# Tuning a nanobody against a DUF2750 protein

The surface this nanobody covered was mostly helical and rich in acidic side chains, with a hydrophobic patch beside them. It belongs to a DUF2750 domain-containing protein from Vibrionaceae, and the sequence used may be just one domain. Structures and binding effects alike came from a prediction model, and none was measured.

Target: MKTDQSTPVEHFVDVSRQSGTIWGLHCKDGWVICDSAIYEKTDVMPFWSSREAAARHCIDEWSEFSPMAIPLKEFVNEWLVDLSNEAVMLGPDWGSDLCGEEVEPFDLMQRYLNVANFQ

Starting nanobody: QVQLQESGGGLVQAGGSLRLSCAASGGDSRLGAMAWFRQAPGKAREFAAGIYRITQRTDYEDSVKGRFTISRDNAKNTMYLQMNSLKPEDTAVYYCAAAEAGSGGDMDPEEDYDYWGKGTQVTVSS

The predicted pose of the binder on its target:
């Protein structure tokens, strides 16, 4: 039995690094973007480390959305830079209440780079 | 190679309206922020309006706020500038600019944009 010491962002990084894929929610009008529960005048964009985790949220007001894959290289090299420029926080692997940890794009980028430094 | 093509410029009377379009084609690169710059005769080229890729939040030079509206259609790779209540001082060549996705930088410096159109003339007569 594993202790639950892994944070949501640690889980997100670990799983996505193994699969090579990030999942957001997308429809014809764009991606899901939420208001931050923590910071004023701040957007948060949720992402999931598995398709199934993302798909759980395609209900109710988000029933028109579908999981859409982003290759991890593209996510780290393009998305995190663009989200930083747009002052958007990331919501990694949010659960059913559609809130949780909010991380800065640069901090998330550093987590991928630090893990990639090991064999 | 990404190419940007402006259209919609022309001659209009003061108080009138124009809508500019900028269509992007010809590249594999995804575009990040996009902007309109303008250059009046004898002046430096200046930022007029910009729009982000993901949030589509906008920014405007003070003299055009409330009169100009920038928008984009990512499915068509096209950006628009709706210009209302035009004034003679809006007379300029209008340039479409786009950054590569993931390139970083601020919205208003010219040096942060990788691709440029050839410009379209807007002339506002009194």
């Amino acid at each position: 039995m594993k202790t639950d010491q892994s944070t949501p962002v640690e889980h997100f990084v670990d799983v996505s690094r193994q699969s090579g894929t990030i999942w957001g929610l997308h429809c014809k009008d764009g991606w899901v973007i939420c208001d931050s529960a923590i910071y004023e005048k701040t957007d948060v964009m949720p992402f999931w480390s598995s398709r199934e985790a993302a798909a759980r949220h395609c209900i109710d007001e988000w029933s028109e959305f579908s999981p859409m894959a982003i290759p991890l290289k593209e996510f780290v090299n393009e998305w995190l830079v663009d989200l930083s420029n747009e002052a958007v926080m990331l919501g990694p692997d949010w659960g059913s209440d559609l809130c949780g940890e909010e991380v800065e794009p640069f901090d998330l980028m550093q987590r991928y780079l630090n893990v990639a430094n090991f064999q | 190679q990404v190419q940007l093509q402006e259209s919609g410029g022309g001659l209009v009377q003061a108080g009138g309206s124009l809508r500019l379009s900028c269509a992007a084609s010809g590249g594999d690169s995804r575009l990040g922020a996009m902007a309109w710059f303008r250059q009046a005769p004898g002046k430096a080229r200046e930022f007029a309006a910009g729009i982000y890729r993901i949030t589509q939040r906008t920014d405007y030079e003070d003299s055009v706020k409330g009169r100009f509206t920038i928008s984009r259609d990512n499915a068509k790779n096209t950006m628009y500038l709706q210009m209302n209540s035009l004034k003679p001082e809006d007379t300029a060549v209008y340039y479409c600019a786009a950054a590569e996705a993931g390139s970083g930088g601020d919205m208003d410096p010219e040096e942060d944009y990788d691709y440029w159109g050839k410009g379209t003339q807007v002339t506002v007569s009194s």

Residues are numbered sequentially along each chain, without an antibody numbering scheme.

At the start, the binder's CDR2 set Ile54 against target Met45, Trp79, Asp82, Leu83 and Glu86. Binder Arg30, Arg53 and Arg57 formed salt bridges, while the CDR3 backbone hydrogen-bonded to target Asp82. Each variant was built on the best design so far, the incumbent, and compared with it.

## 1. Arg30Lys/Ala101Glu/Gly105Ile

Binder Arg30, in CDR1, formed salt bridges with target Glu74 and Glu78. In CDR3, Ala101 grazed target Glu78 and Asp82, and Gly105 grazed Asn85.

Predicted affinity after these mutations turned out far lower, and the model could not place the binder reliably. A glutamate beside two target acids may have been repelled, though the other mutations could also have contributed.

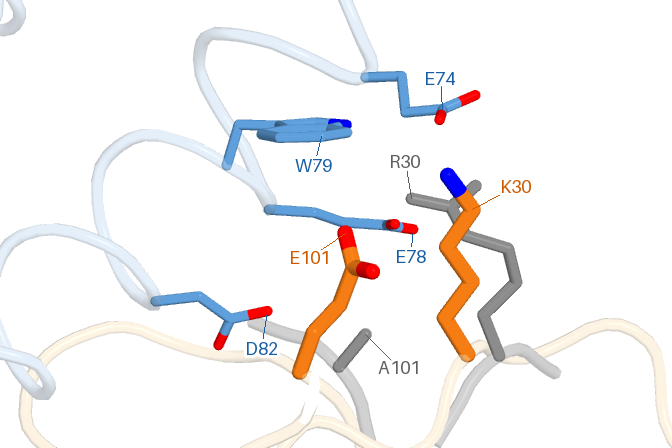
Arg30Lys and Ala101Glu overlaid on the earlier pose near target Glu74, Glu78, Trp79 and Asp82, with old side chains gray, new ones orange and target residues blue. Here and below, any dashes link polar atoms that lie close in one sampled model; the text follows the consensus of the predictions, so the two can differ.

## 2. Ala99Ile

Binder Ala99, at the base of CDR3, had no lasting contact with the target.

With isoleucine there, binding was predicted to improve, and this variant became the incumbent. Ile99 made no steady contact either, so direct contacts do not explain the gain. The larger, branched side chain may have supported the loop.

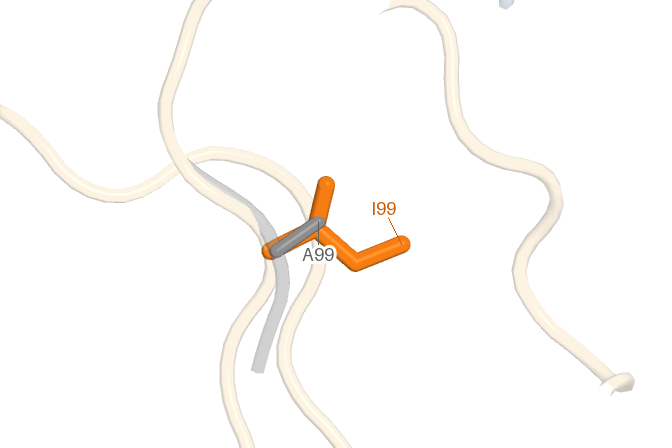
Ala99Ile, with no target residue close enough to draw.

## 3. Gly105Ser

In the new incumbent, binder Gly105 hydrogen-bonded through its backbone to target Asn85.

The model placed the serine variant below the incumbent. Ser105 only brushed Asn85, and the lost hydrogen bond was a plausible cost in this version of the loop.

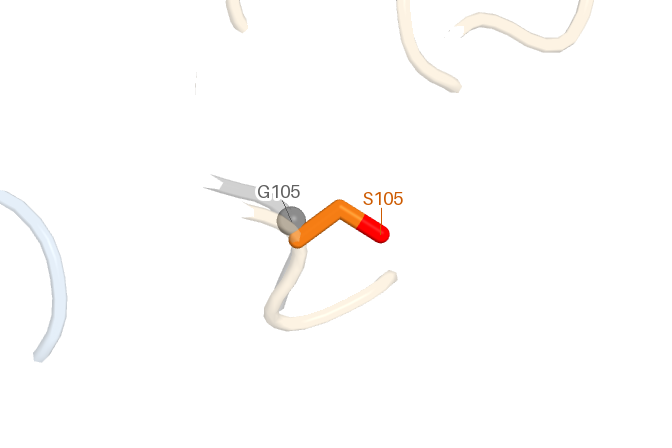
Gly105Ser, with no target residue near enough to be shown.

## 4. Gly32His/Arg57Lys/Pro109Ser

Binder Gly32, in CDR1, lay at the edge of target Asp82. Arg57 formed a salt bridge with target Asp43 and a hydrogen bond to the Glu86 backbone. Pro109 had no steady target contact.

Computed affinity came out higher, and all three mutations were carried forward. His32 rested against target Asp82 and Glu86 and hydrogen-bonded to Asn85. Lys57 kept only the salt bridge, and Ser109 stayed clear of the target.

Elsewhere, binder Ala101 settled against target Glu78 and the Gly104 backbone bonded to Asn85. Binder Arg53 lost its bonds to Asp82 and Glu86, and Ile54 drew away from Asp82. A polar ring filling the space over the helix is an appealing explanation, but His32 was never tested alone.

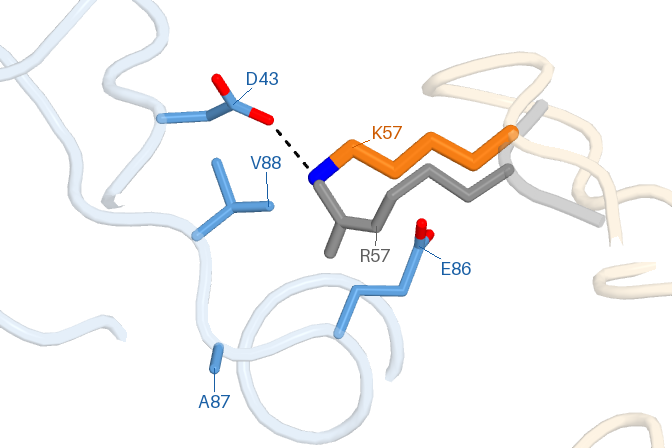
Arg57Lys beside target Asp43, Glu86, Ala87 and Val88.

## 5. Arg30Asn/Thr55Tyr/Gly104Glu/Asp106Glu

Binder Arg30 paired with target Glu74 and Glu78, while Thr55 touched Ile33 and hydrogen-bonded to Glu86. The Gly104 backbone bonded to target Asp82 and Asn85, and binder Asp106 also bonded to Asn85.

With these mutations, binding was expected to weaken sharply, and no dependable pose emerged. Removing a positive charge and adding a negative one probably suited the acidic surface poorly, and tyrosine may have crowded position 55.

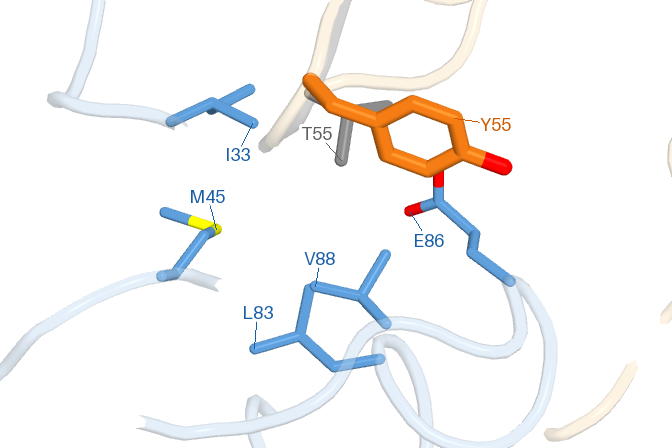
Thr55Tyr overlaid on the earlier pose, among target Ile33, Met45, Leu83, Glu86 and Val88.

## 6. Gly105Arg

Binder Gly105 now made only glancing contact with target Asn85.

The prediction put the arginine variant behind the incumbent. Arg105 still only skimmed Asn85 and found no acidic partner. Binder Ser103 gained a backbone hydrogen bond to target Asp82, but binder Asp28 came close to target Glu78, and that repulsion may have contributed. Extra positive charge did not automatically help against this acidic surface.

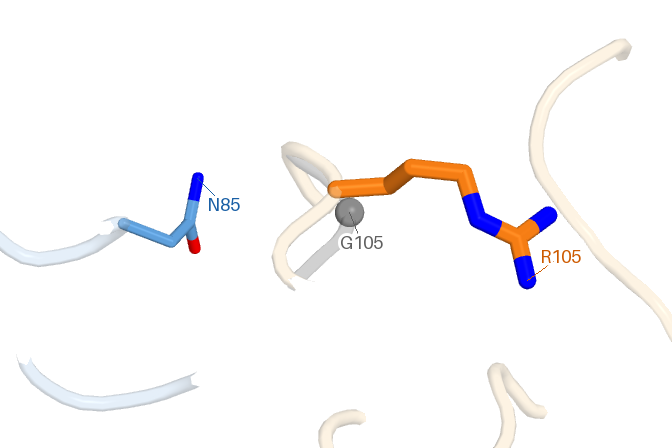
Gly105Arg next to target Asn85.

## 7. Tyr52Phe/Arg53Val/Gly104Thr

Binder Tyr52 leaned on target Glu86, Arg53 lightly touched Trp79 and Asp82, and the Gly104 backbone bonded to Asp82 and Asn85.

Modelled affinity proved lower. Phe52 preserved the Glu86 contact and binder Lys57 sat more closely against target Asp43, but Val53 had no steady partner and Thr104 merely brushed Asn85. The missing backbone bonds or the loss of arginine's charge could account for the decline.

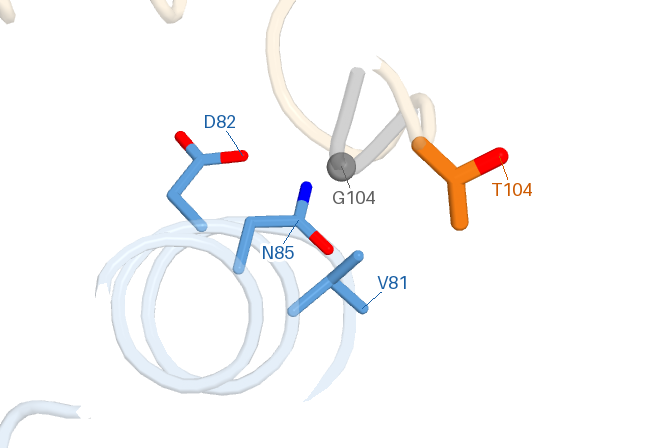
Gly104Thr near target Val81, Asp82 and Asn85.

## 8. Arg53Lys/Ile54Gln/Ser103Gly

Binder Ile54 nestled against target Met45, Trp79 and Leu83. Arg53 sat at the margin of target Trp79 and Asp82, and Ser103 at the margin of Val81 and Asp82.

Once these mutations were introduced, predicted binding fell steeply and the binder's placement became uncertain. Ile54Gln was the leading suspect, since it offered a polar amide to a hydrophobic patch, but it was not isolated.

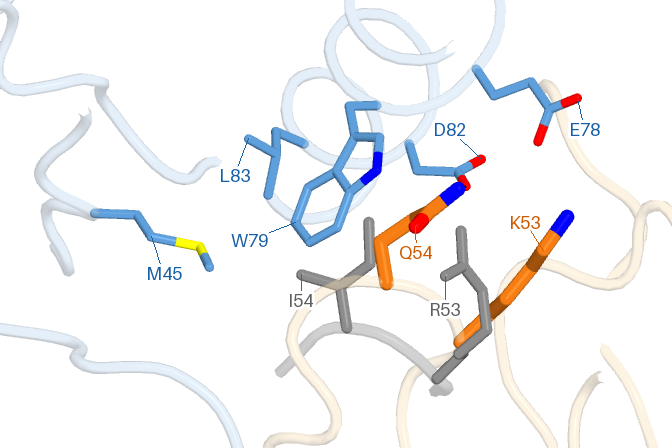
Ile54Gln and Arg53Lys with target Met45, Glu78, Trp79, Asp82 and Leu83.

## 9. Arg30Lys/Tyr52Trp/Gly102Ala/Ser103Arg

Binder Arg30 bridged target Glu74 and Glu78, and Tyr52 lay against Glu86. The Gly102 backbone bonded to target Asp82, while Ser103 grazed Val81 and Asp82.

The model ranked this variant far below the incumbent, with no trustworthy pose. Lysine keeps arginine's charge but may span two glutamates less well than its broad guanidinium group. Added bulk at binder positions 52 and 102 was another possible cause.

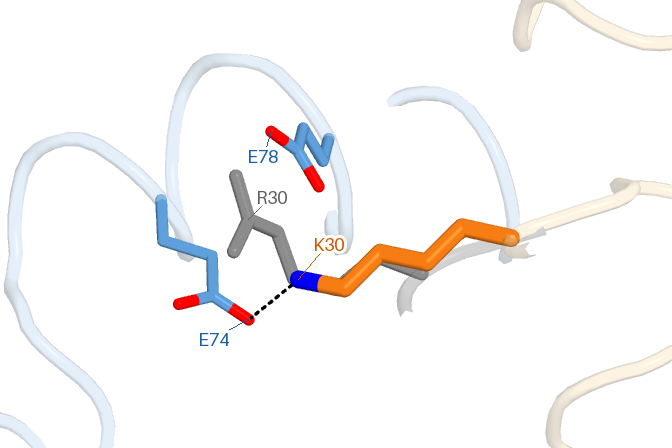
Arg30Lys facing target Glu74 and Glu78.

## 10. Tyr52Arg/Ile54Val/Gly104Phe

Binder Tyr52 contacted target Glu86, Ile54 covered the Met45, Trp79 and Leu83 patch, and the Gly104 backbone bonded to Asp82 and Asn85.

Predicted affinity turned out much lower, and the complex could not be modelled with confidence. Valine is a carbon short of isoleucine and may have underfilled the patch, although the other two mutations were more drastic.

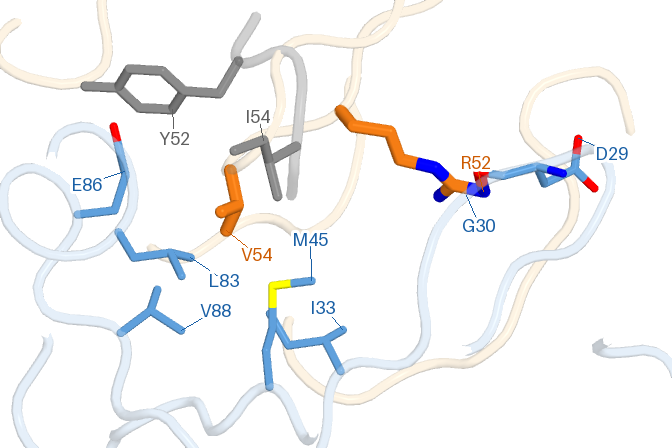
Ile54Val and Tyr52Arg amid target residues including Ile33, Met45, Leu83 and Glu86.

## 11. His32Asn/Tyr52Arg/Arg53Phe/Gly102Tyr

Binder His32 lay over target Asp82 and Glu86 and bonded to Asn85. Tyr52 touched Glu86, Arg53 skimmed Trp79 and Asp82, and the Gly102 backbone bonded to Asp82.

With this set, binding was computed to be far weaker, leaving no reliable arrangement to inspect. A tyrosine may not fit where glycine brought the backbone against the helix, and asparagine would cover less surface than histidine.

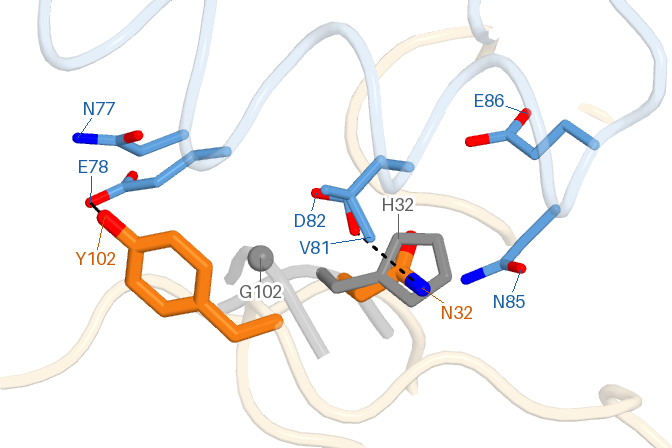
His32Asn and Gly102Tyr along target Asn77, Glu78, Val81, Asp82, Asn85 and Glu86.

## 12. Arg53Tyr/Gln56Tyr/Gly104Trp

Binder Arg53 grazed target Trp79 and Asp82, Gln56 hydrogen-bonded to the backbone of target Asp29, and Gly104 made its backbone bonds to Asp82 and Asn85.

The prediction placed this variant below the incumbent. Trp104 spread across target Val81, Ser84, Phe106 and Met109, and binder Ser103 gained a backbone bond to Asn85. However, the hydrogen bonds from positions 56 and 104 disappeared, and Tyr53 found no steady partner. The new hydrophobic contact apparently did not outweigh the combined costs.

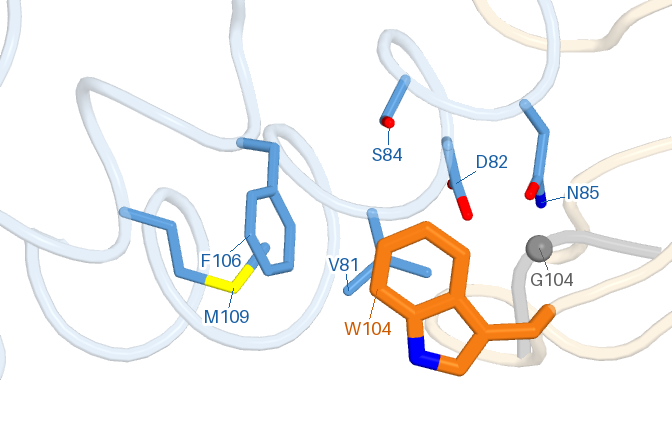
Gly104Trp with target Val81, Asp82, Ser84, Asn85, Phe106 and Met109.

## 13. His32Phe/Gly102Met/Ser103Thr/Asp106Asn

Binder His32 and Asp106 both hydrogen-bonded to target Asn85, with His32 also covering Asp82 and Glu86. The Gly102 backbone bonded to Asp82, and Ser103 brushed Val81 and Asp82.

Modelled affinity dropped a long way, and the pose was unresolved. Phenylalanine cannot reproduce histidine's hydrogen bond, and methionine may have crowded position 102, but the individual effects could not be separated.

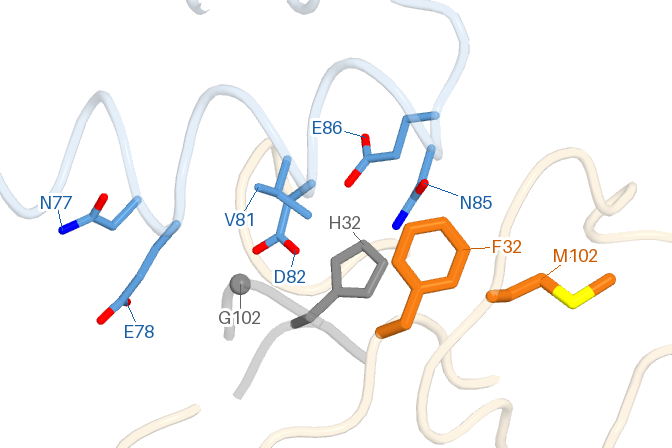
His32Phe and Gly102Met near target Asn77, Glu78, Val81, Asp82, Asn85 and Glu86.

## 14. Gln56Met/Ala101Ser/Gly104Leu/Gly105Ser

Binder Gln56 bonded to the target Asp29 backbone, and Ala101 rested on Glu78. The Gly104 backbone bonded to target Asp82 and Asn85, while Gly105 grazed Asn85.

With these mutations, binding was predicted to strengthen, and the variant took over as incumbent. Ser101 kept the Glu78 contact and added a hydrogen bond to Asp82. Ser105 bonded to Asn85 through both backbone and side chain. Met56 had no steady contact, and Leu104 only brushed Val81 and Asn85.

Binder Arg53 also regained its salt bridge to target Asp82, while His32 closed against Asn85 and the Ser103 backbone bonded to it. This rearranged polar network probably repaid the bonds lost at positions 56 and 104. Gly105Ser alone had fared worse in variant 3, so its value seemed to depend on its surroundings.

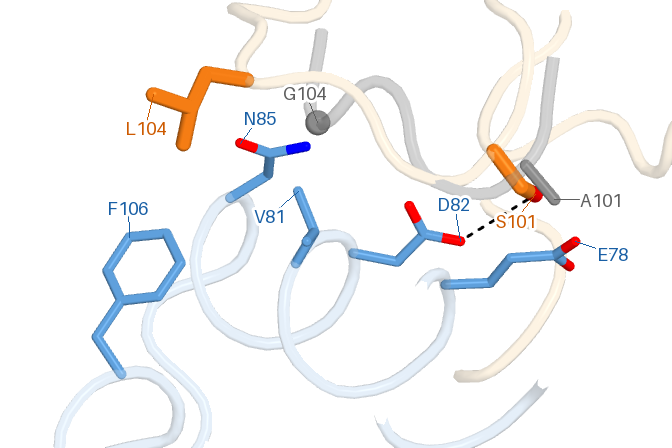
Gly104Leu and Ala101Ser beside target Glu78, Val81, Asp82, Asn85 and Phe106.

## 15. Ser103Lys

Binder Ser103 hydrogen-bonded to target Asn85 through its backbone.

The model placed the lysine variant about level with the incumbent, which was retained. Lys103 kept the same bond, consistent with a position where the backbone mattered more than the side chain.

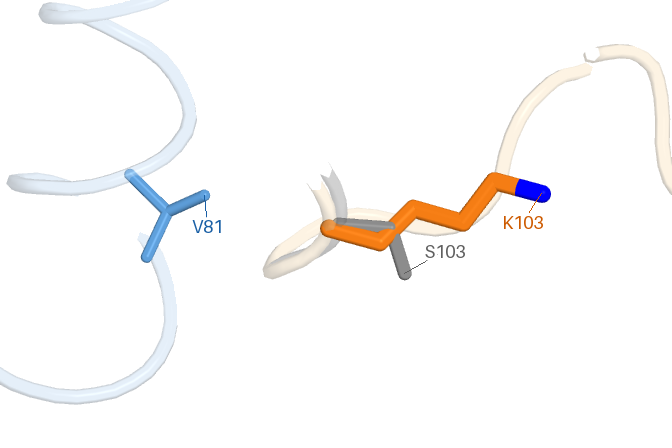
Ser103Lys near target Val81.

## 16. Tyr52Glu/Ile54Val/Ser103Asp/Leu104Pro

Binder Tyr52 lay against target Glu86, and Ile54 against Met45, Trp79 and Leu83. The Ser103 backbone bonded to Asn85, and Leu104 lightly touched Val81 and Asn85.

Predicted affinity ended up far lower, with no convincing pose. The new acids probably repelled the target's own, while valine may have loosened the hydrophobic fit and proline distorted CDR3.

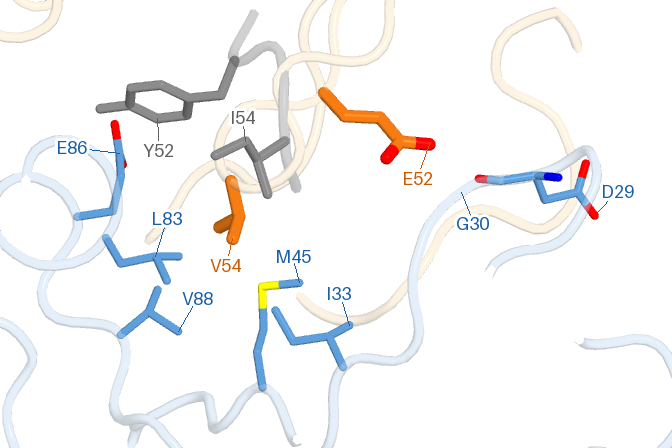
Ile54Val and Tyr52Glu near target residues including Ile33, Met45, Leu83 and Glu86.

## What this target wants

Variant 14 was the best overall, with a confidently modelled interface and predicted binding far better than the start. It carried Gly32His/Gln56Met/Arg57Lys/Ala99Ile/Ala101Ser/Gly104Leu/Gly105Ser/Pro109Ser.

Final nanobody: QVQLQESGGGLVQAGGSLRLSCAASGGDSRLHAMAWFRQAPGKAREFAAGIYRITMKTDYEDSVKGRFTISRDNAKNTMYLQMNSLKPEDTAVYYCAAIESGSLSDMDSEEDYDYWGKGTQVTVSS

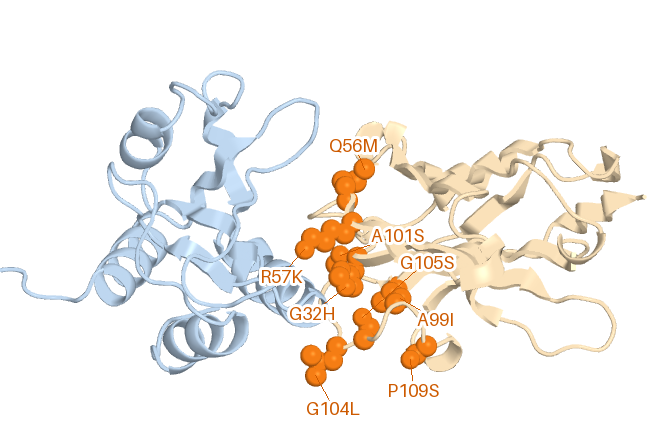
The final complex, with the target pale blue, the binder pale orange and side chains that differ from the start shown as orange spheres.

The predictions favored a hydrophobic anchor surrounded by well-placed charges. Binder Ile54 covered target Met45, Trp79 and Leu83, with Tyr52 and Thr55 against Glu86. Positive side chains met specific target acids: Arg30 with Glu74 and Glu78, Arg53 with Asp82, and Lys57 with Asp43.

Along the helix, they favored hydrogen-bonding partners for target Asp82 and Asn85, supplied by binder His32, small serines at 101 and 105, and the backbones of 102 and 103. Isoleucine at 99 helped without steady target contact, and position 103 tolerated lysine.

The predictions argued against adding acids opposite this surface, or adding arginine where it has no partner. They also favored keeping binder Arg30, Ile54 and Gly102: every variant that replaced one lost its reliable pose, although always in the company of other mutations.